The target is the addiction module toxin RelE from Bacteroidota.

Target sequence: MLKLNVSKTEYFEKLVKKLTKKYRNIENDIDSFLAEIENIEDLGISLGSNLYKARIKNTDNNKGKSGGYRLISYLQLKDNELTMIYIYSKSQLENISENELDNIIVETYNRQR

Starting nanobody sequence: QVQLQESGGGLVQAGGSLRLSCAASERLSRNYIMGWFRQGPGKEREFAAAITWNQVMLYYADSVKGRFTISRDNDKNTVYLQMNSLKPDDTAVYYCAARSSSSRGWWDNADAYQYWGQGTQVTVSS

Predicted complex (target, then binder):
């Protein structure tokens, strides 16, 4: 049976704080998403380098998963560790595509670790 | 109206182990996260560990990671905290708590938890 020890980076906490100013229920939305994970496929699509991107419903804006949050997590399966590293709201992207942002996140995290 | 009852506290020497149990008076629904908080002398209540109903997600405070293990037996409506390599700083009243996933807040936020036990004392001597 899959078991994962969950943690958050300081930067991730900072991002959540910023989003909470507009989306009061973001912590519950993330928590509810995590509570439903049963297998690795539920972590979303692979971005390579053990990074996964999940779509999370934003209950404050009623746009479903397509208009909700994107959670980037890092899985160290050998150690049963899941670290939440980045989160953004799809609906708040203005001058950057989702793919461009994802690539920047992946490149930045790979360089810093 | 769920009631939570802790057991397993006591006096132990540093380096020792204890196993805490928390029984719920009735079966909790699948959307409940169960956890442990603790309050040391002169300190505020702090998060120790939590576990989702399906037992896939485990959450630990940095201060206990690697030493404490949370587990859950849904058939017995019981959550456990195995505490190894105990230190004097682990001395505290340990509280079992349960929260619905519909509650606002993180797993480590005491305000998110609706049901609380009465607490069990753990004392670690040097």

However plausible, all structures and binding effects described here are computed predictions, not measurements.

## Trial 1

The starting binder, the initial parent, receives p.Asn54Ser + p.Arg104Glu + p.Gly105Ala + p.Trp106Thr. Its Asn54 hydrogen-bonds to the backbone of target Ile37, Arg104 lies near the like-charged target Arg24, and Gly105 grazes target Glu27 and Asp31. Trp106, in CDR3, rests against target Lys8, Phe12, Val16, Glu27 and Ile30, also hydrogen-bonding to Glu27.

The modelled interface deteriorates sharply, leaving no reliable binding pose. Removing the large ring at 106 is a plausible cause, but the mutations cannot be separated.

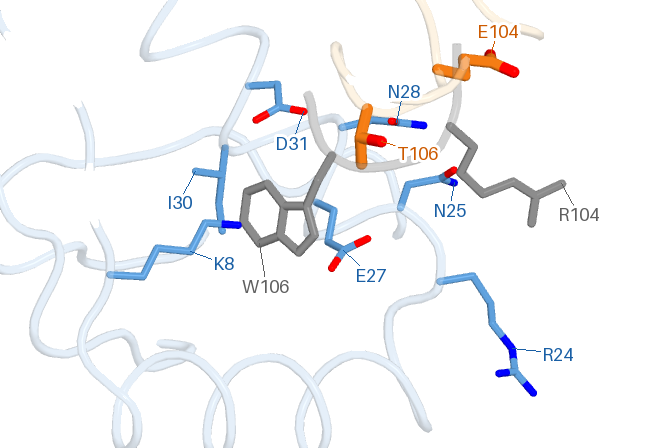
Binder p.Trp106Thr + p.Arg104Glu (old side chains gray, new orange) near target Lys8, Arg24, Glu27 and Ile30 (blue). Only one of the repeated predictions is pictured each time, with dashes for its possible hydrogen bonds; the text counts only contacts that most of the models share.

## Trial 2

Alone, p.Trp106Phe replaces the binder indole that lies between target Lys8, Phe12, Val16, Glu27 and Ile30.

Predicted affinity is higher, and this variant becomes the parent. Phe106 gives up target Phe12 and the Glu27 hydrogen bond but keeps the other packing. That bond appears dispensable, and a smaller ring may fit more comfortably here.

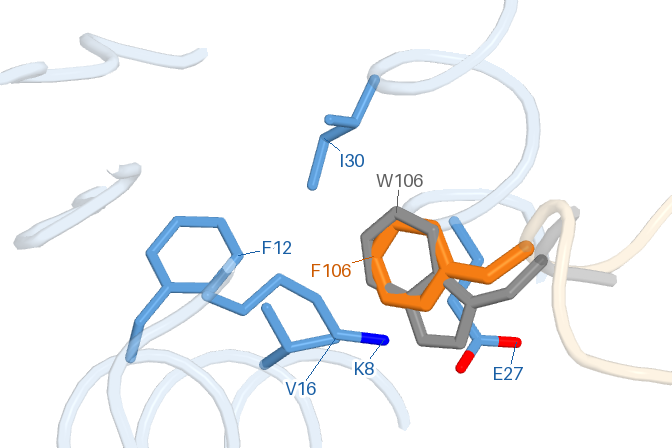
Binder p.Trp106Phe among target Lys8, Phe12, Val16, Glu27 and Ile30.

## Trial 3

In CDR2, p.Leu58Thr alters a residue whose side chain touches target Lys3 and whose backbone pairs with target Leu4 and Val6.

The variant underperforms badly in silico. Thr58 preserves the pairing but loses Lys3, and binder Gln55, Met57 and Arg104 lose contacts with target Lys3, Leu82 and Asn25, respectively. These scattered losses may together explain the penalty in this parent.

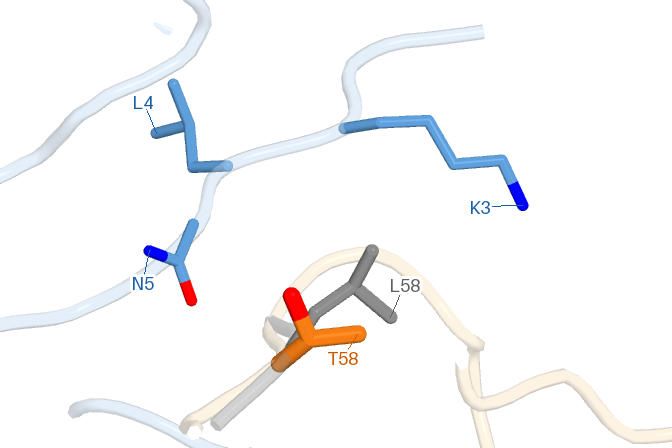
Binder p.Leu58Thr beside target Lys3, Leu4 and Asn5.

## Trial 4

The mutations are p.Tyr59Glu + p.Phe106Ile + p.Trp107Gln + p.Asp108Ser. In the parent, Tyr59 covers target Val6, Phe106 sits between target Lys8 and the Glu27 helix, Trp107 touches target Lys8, Asp31 and Met84, and Asp108 forms a salt bridge with that lysine.

The calculation strongly disfavors the set and cannot place the binder with confidence. Stripping aromatic rings and a charge pair together probably removes too much of the binding surface.

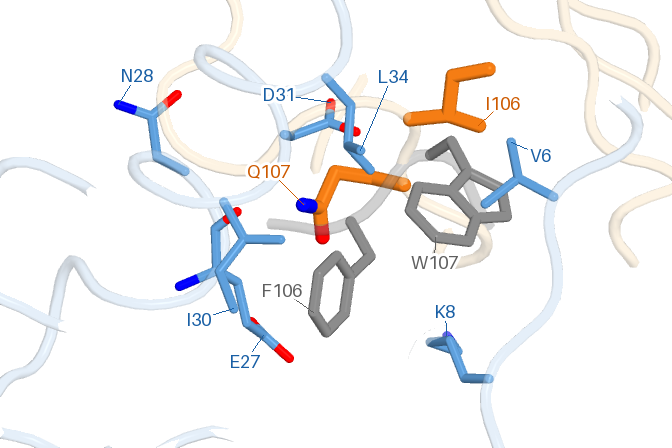
Binder p.Phe106Ile + p.Trp107Gln, overlaid on the parent's pose, near target Lys8, Ile30 and Asp31.

## Trial 5

This trial combines p.Val56Ala + p.Met57Ser + p.Tyr59Trp + p.Ser101Tyr. Binder Val56 touches target Leu2 and Ile37, while Met57 nestles among target Leu4, Val6, Leu34, Ile37 and Leu82. Tyr59 meets target Val6, and the Ser101 backbone hydrogen-bonds to target Ser32.

Predicted affinity is much lower. Ala56 and Ser57 make only hydrogen bonds to the target backbone, whereas Trp59 gains target Leu34 and Tyr101 lies against target Asp31 and Ala35. The nonpolar packing lost at 56 and 57 may outweigh those additions.

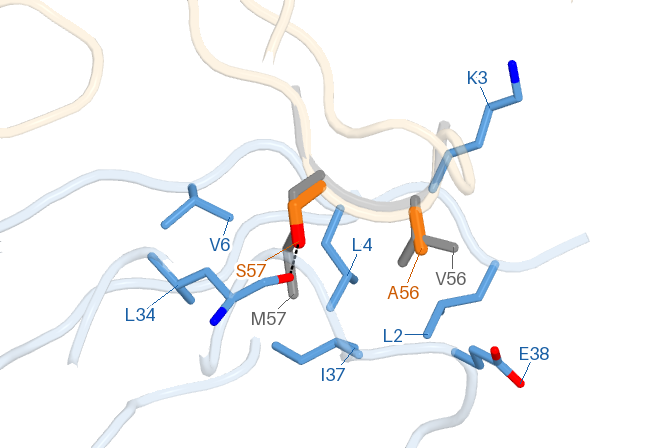
Binder p.Met57Ser + p.Val56Ala facing target Leu2, Leu4, Val6, Leu34 and Ile37.

## Trial 6

With p.Asn54Phe, a ring replaces the CDR2 amide that hydrogen-bonds to the backbone of target Ile37.

The mutation is predicted to be very harmful, and no credible complex emerges. Phenylalanine's side chain cannot make that bond, and its bulk may also crowd the target backbone.

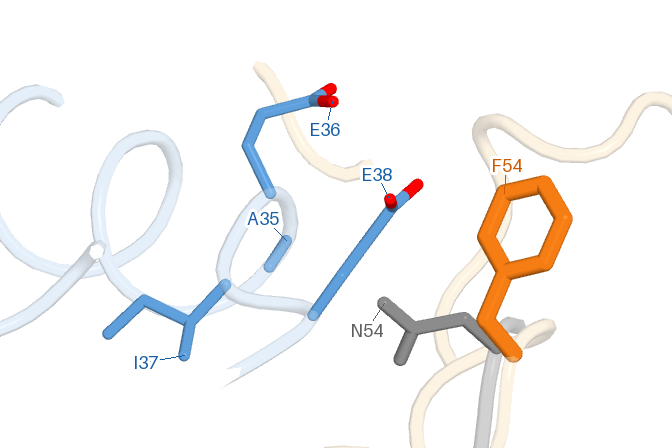
Binder p.Asn54Phe, overlaid on the parent's pose, beside target Ala35 to Glu38.

## Trial 7

The parent receives p.Ile33Lys + p.Ser101Lys + p.Ser103Gly + p.Phe106Trp. Its Ile33, in CDR1, has no stable partner. The Ser101 and Ser103 backbones hydrogen-bond to target Ser32 and Asn28, respectively, and Phe106 touches target Lys8, Val16, Glu27 and Ile30.

Predicted affinity is essentially unchanged, so the parent stays. Lys33 forms a salt bridge with target Asp31 and Trp106 recovers its original contacts, but Lys101 and Gly103 lose their hydrogen bonds. Gains and losses may cancel.

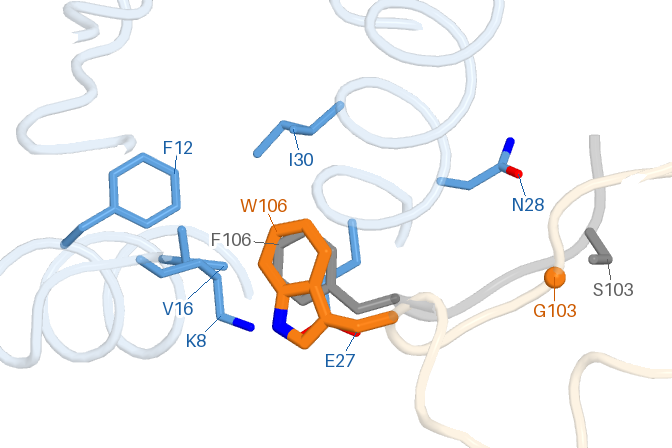
Binder p.Phe106Trp + p.Ser103Gly near target Phe12, Val16, Glu27 and Asn28.

## Trial 8

In CDR3, p.Gly105Leu adds a side chain where the binder only brushes target Glu27 and Asp31.

It is predicted to be harmless, without benefit, and is not retained. Leu105 remains peripheral, which probably explains the tolerance. The binder's Phe106 backbone gains a hydrogen bond to target Glu27, while Arg104 loses its bond to target Asn25.

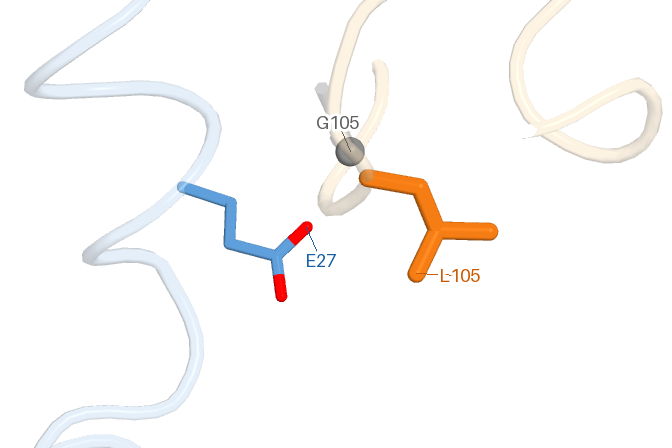
Binder p.Gly105Leu beside target Glu27.

## Trial 9

The mutation p.Tyr59Leu exchanges the CDR2 ring lying on target Val6 for a branched aliphatic group.

The modelled interface deteriorates greatly. Leu59 still reaches Val6, but elsewhere contacts rearrange, with binder Met57 leaving target Leu82 and Phe106 trading target Val16 for Leu34. A flat ring may support the surrounding packing in a way that hydrophobicity alone does not.

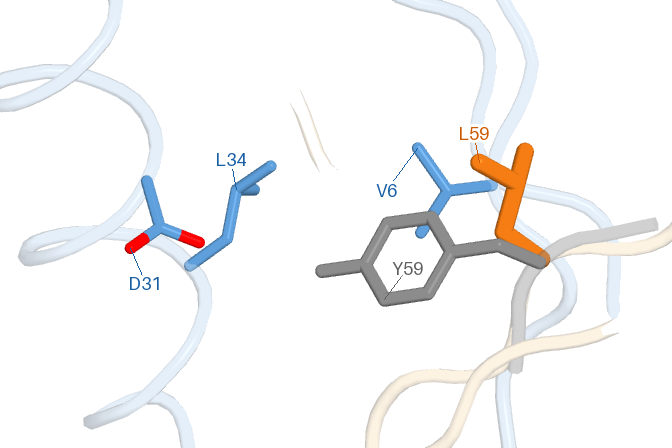
Binder p.Tyr59Leu near target Val6, Asp31 and Leu34.

## Trial 10

In p.Ser101Thr, a methyl group is added to the CDR3 residue whose backbone hydrogen-bonds to target Ser32.

The variant performs like the parent in silico and is not carried forward. Thr101 leans on target Asp31 and Ser32 in place of that bond, apparently an even exchange.

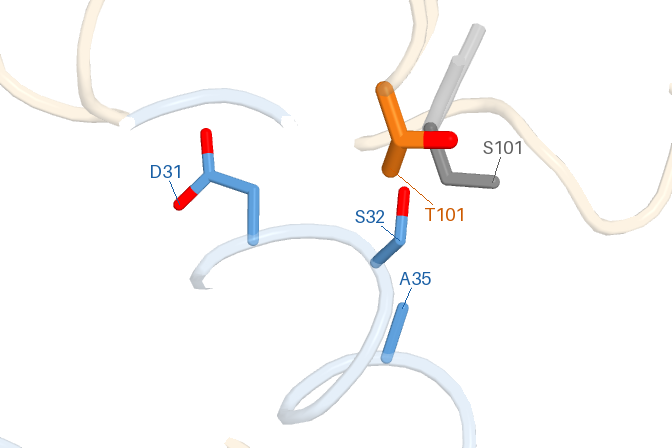
Binder p.Ser101Thr against target Asp31, Ser32 and Ala35.

## Trial 11

The mutation p.Val56Trp enlarges a CDR2 residue that touches target Leu2 and Ile37 and pairs with the target Leu4 backbone.

Predicted affinity is lower. Trp56 keeps those contacts, extends to target Met1, Glu38, Asn39 and Ile40, and hydrogen-bonds to the Glu38 backbone, while binder Gln55 loses its bond to target Lys3. The broader footprint does not explain the decline, although accommodating the indole might strain the neighboring backbone.

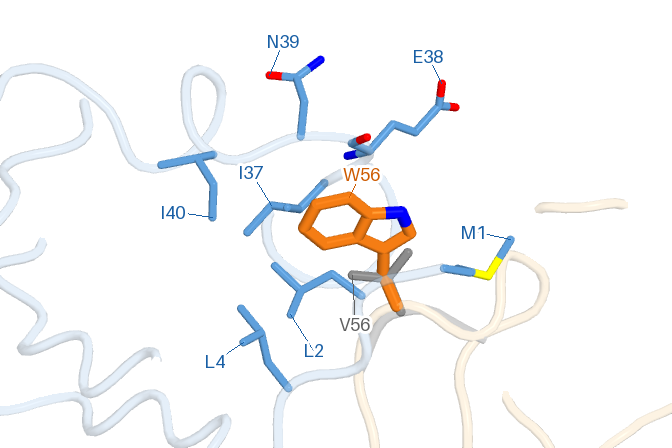
Binder p.Val56Trp among target Met1, Leu2, Leu4 and Ile37 to Ile40.

## Trial 12

The set is p.Asn54Val + p.Ser103Asn + p.Arg104Tyr + p.Phe106His. Binder Asn54, Ser103 and Arg104 hydrogen-bond to target Ile37, Asn28 and Asn25, respectively, and Phe106 occupies the site by target Val16 and Ile30.

The variant is heavily disfavored by the calculation, and its placement is uncertain. Losing the amide at 54 and putting a polar ring at 106 could both contribute.

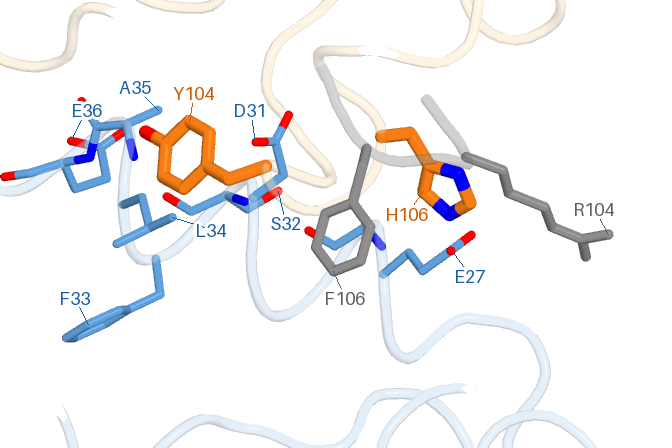
Binder p.Phe106His + p.Arg104Tyr, overlaid on the parent's pose, with target Glu27, Asn28 and Asp31 to Glu36.

## Trial 13

With p.Tyr59Thr, a short polar side chain replaces the binder ring covering target Val6.

Predicted affinity is far lower. Thr59 hydrogen-bonds to the Val6 backbone instead of covering the residue. Binder Trp107 gains a bond to target Asp31 but leaves target Lys8 and Met84. As with leucine, removing the ring seems to disturb CDR3 packing.

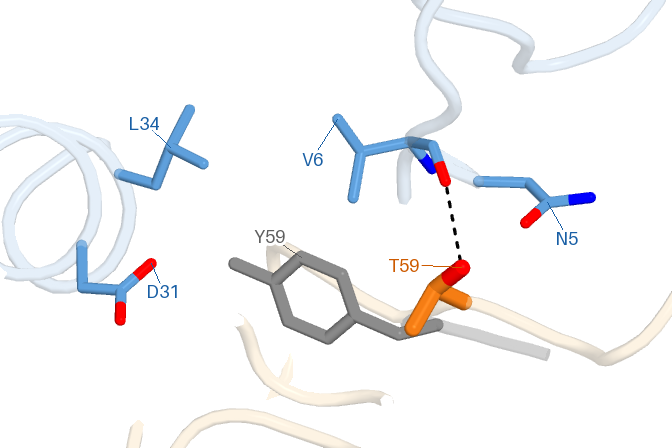
Binder p.Tyr59Thr near target Asn5, Val6, Asp31 and Leu34.

## Trial 14

This trial introduces p.Val56Ile + p.Tyr59His + p.Arg104Tyr + p.Phe106Tyr. Beforehand, binder Val56 touches target Leu2 and Ile37, Tyr59 covers target Val6, Arg104 bonds to target Asn25, and Phe106 reaches toward target Val16.

The variant underperforms by a wide margin in silico. Ile56 swaps target Ile37 for Glu38, His59 only skims Val6, Tyr104 rests on Asn25, and Tyr106 loses Val16. Looser nonpolar packing is a likely cause, though no single mutation can be blamed.

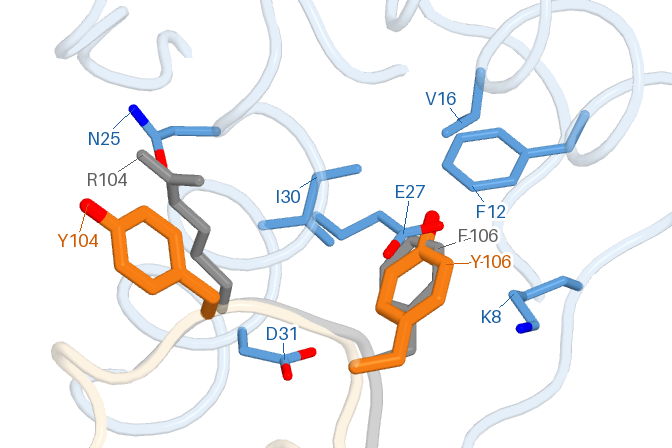
Binder p.Phe106Tyr + p.Arg104Tyr near target Lys8, Val16, Asn25, Glu27 and Ile30.

## Trial 15

The mutations are p.Thr52Ser + p.Leu58Lys + p.Tyr59Asp + p.Asp108Ile. Binder Thr52, Leu58 and Tyr59 lie against target Ala35, Lys3 and Val6, respectively, and Asp108 pairs with target Lys8.

The set is predicted to be severely harmful, yielding no dependable pose. Possible reasons include a carboxylate beside nonpolar Val6, a like charge beside Lys3 and the broken salt bridge.

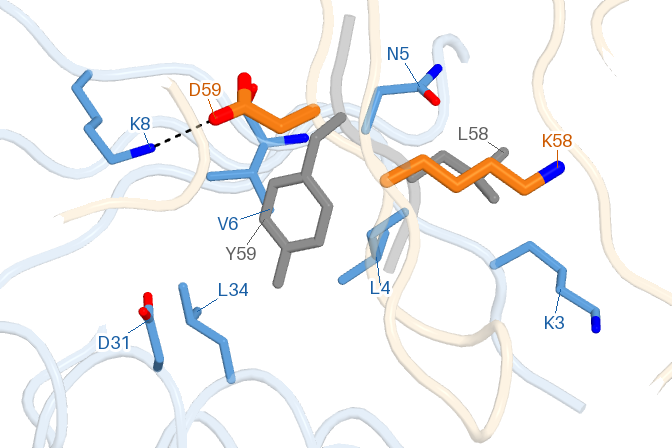
Binder p.Leu58Lys + p.Tyr59Asp along target Lys3 to Val6.

## Trial 16

The parent receives p.Leu58Thr + p.Ser100Asn + p.Ser101Thr + p.Trp107Met. Its Leu58 touches target Lys3, Ser100 has no lasting contact, Ser101 bonds to target Ser32, and Trp107 lies against target Lys8, Asp31 and Met84.

The modelled interface improves, making this variant the parent. Thr58 hydrogen-bonds to target Asn5, Asn100 remains free, Thr101 touches target Asp31 and Ser32, and Met107 both contacts Asp31 and bonds to it through the binder backbone. Binder Ile33, Tyr59 and Gly105 gain contacts with target Asp31, Ser7 and Asn28, respectively. Because p.Leu58Thr alone is strongly disfavored and p.Ser101Thr alone is neutral, the gain probably involves Asn100, Met107 or the combination.

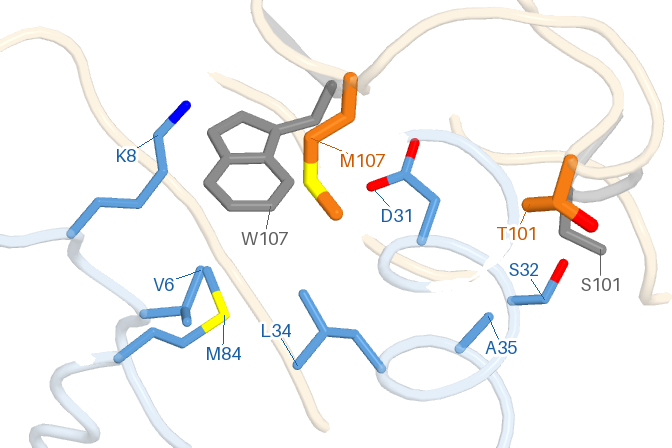
Binder p.Trp107Met + p.Ser101Thr near target Lys8, Asp31, Ser32 and Met84.

## Trial 17

The mutation p.Thr58Pro changes the binder residue that hydrogen-bonds to target Asn5 and pairs, backbone to backbone, with target Leu4 and Val6.

The calculation strongly disfavors it and finds no convincing arrangement. Proline lacks an amide hydrogen and restricts the backbone, so it probably breaks the strand pairing.

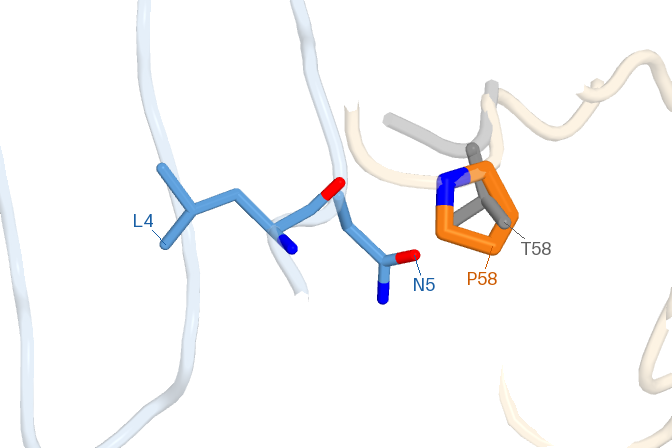
Binder p.Thr58Pro, overlaid on the parent's pose, beside target Leu4 and Asn5.

## Trial 18

In p.Thr101Val, methyl replaces hydroxyl on the binder side chain touching target Asp31 and Ser32.

Predicted affinity stays about level, and the parent is kept. Val101 only grazes target Asn28, Ser32 and Ala35, while the binder's Ser102 backbone gains a bond to Asn28. The hydroxyl appears unnecessary.

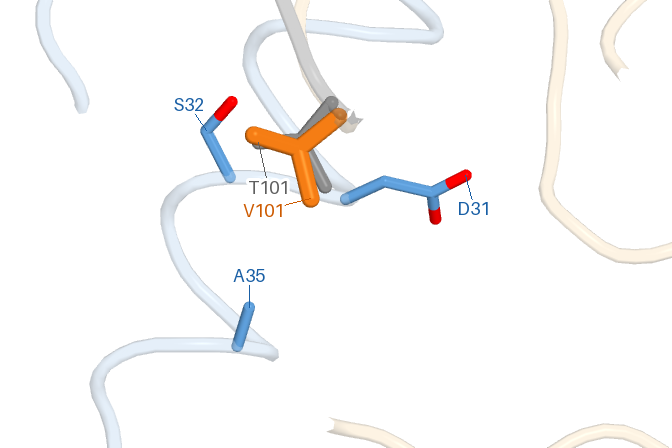
Binder p.Thr101Val near target Asp31, Ser32 and Ala35.

## Trial 19

The set is p.Met57Ile + p.Tyr59His + p.Arg99Lys + p.Thr101Val. Binder Met57 sits among target Leu4, Leu34, Ile37 and Leu82, and Tyr59 covers target Val6 and Ser7. Arg99 forms a salt bridge with target Asp31, and Thr101 touches target Asp31 and Ser32.

The variant outperforms the parent in silico and replaces it. Ile57 contacts target Val6, Leu34 and Ile37, and His59 touches Val6 while hydrogen-bonding to its backbone. Lys99 keeps the salt bridge, and Val101 contacts target Ser32 and bonds to it through the binder backbone. A better fit around Val6 may be responsible, but only the neutral p.Thr101Val has been tested alone.

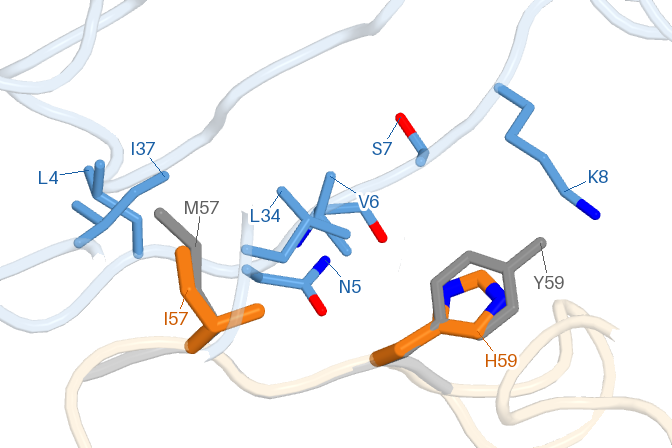
Binder p.Met57Ile + p.Tyr59His facing target Leu4, Val6, Leu34 and Ile37.

## Final design and interface preferences

The trial 19 variant is the best overall, with far higher predicted affinity than the start. It accumulates the mutations of trials 2, 16 and 19, amounting to p.Met57Ile + p.Leu58Thr + p.Tyr59His + p.Arg99Lys + p.Ser100Asn + p.Ser101Val + p.Trp106Phe + p.Trp107Met.

Final nanobody sequence: QVQLQESGGGLVQAGGSLRLSCAASERLSRNYIMGWFRQGPGKEREFAAAITWNQVITHYADSVKGRFTISRDNDKNTVYLQMNSLKPDDTAVYYCAAKNVSSRGFMDNADAYQYWGQGTQVTVSS

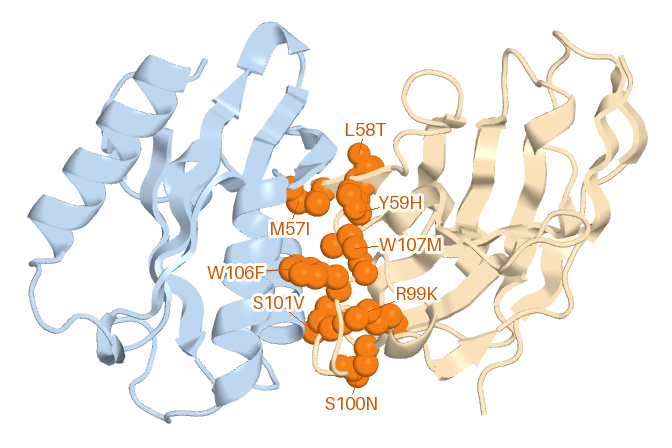
The final complex, with the target pale blue, the binder pale orange and side chains differing from the start as orange spheres.

The predictions favor a CDR2 whose backbone at 56 and 58 pairs with the target strand at Leu4 and Val6. Medium-sized nonpolar side chains at binder 56 and 57 cover target Leu2, Val6, Leu34 and Ile37, flanked by a hydrogen-bonding Asn54 and an aromatic ring at 59. His59 and Thr58 are favored only in particular combinations.

In CDR3, the favored pattern is phenylalanine at 106 against target Lys8, Glu27 and Ile30, with methionine acceptable at 107. The best designs retain a positive residue at 99 opposite target Asp31 and Asp108 opposite target Lys8, although neither pair is tested in isolation. Binder positions 101 and 105 tolerate some variation.

The calculations argue against proline at binder 58, phenylalanine at 54, tryptophan at 56 and nonaromatic residues at 59. Combined mutations also caution against shrinking 56 and 57 or placing small or polar residues at 106.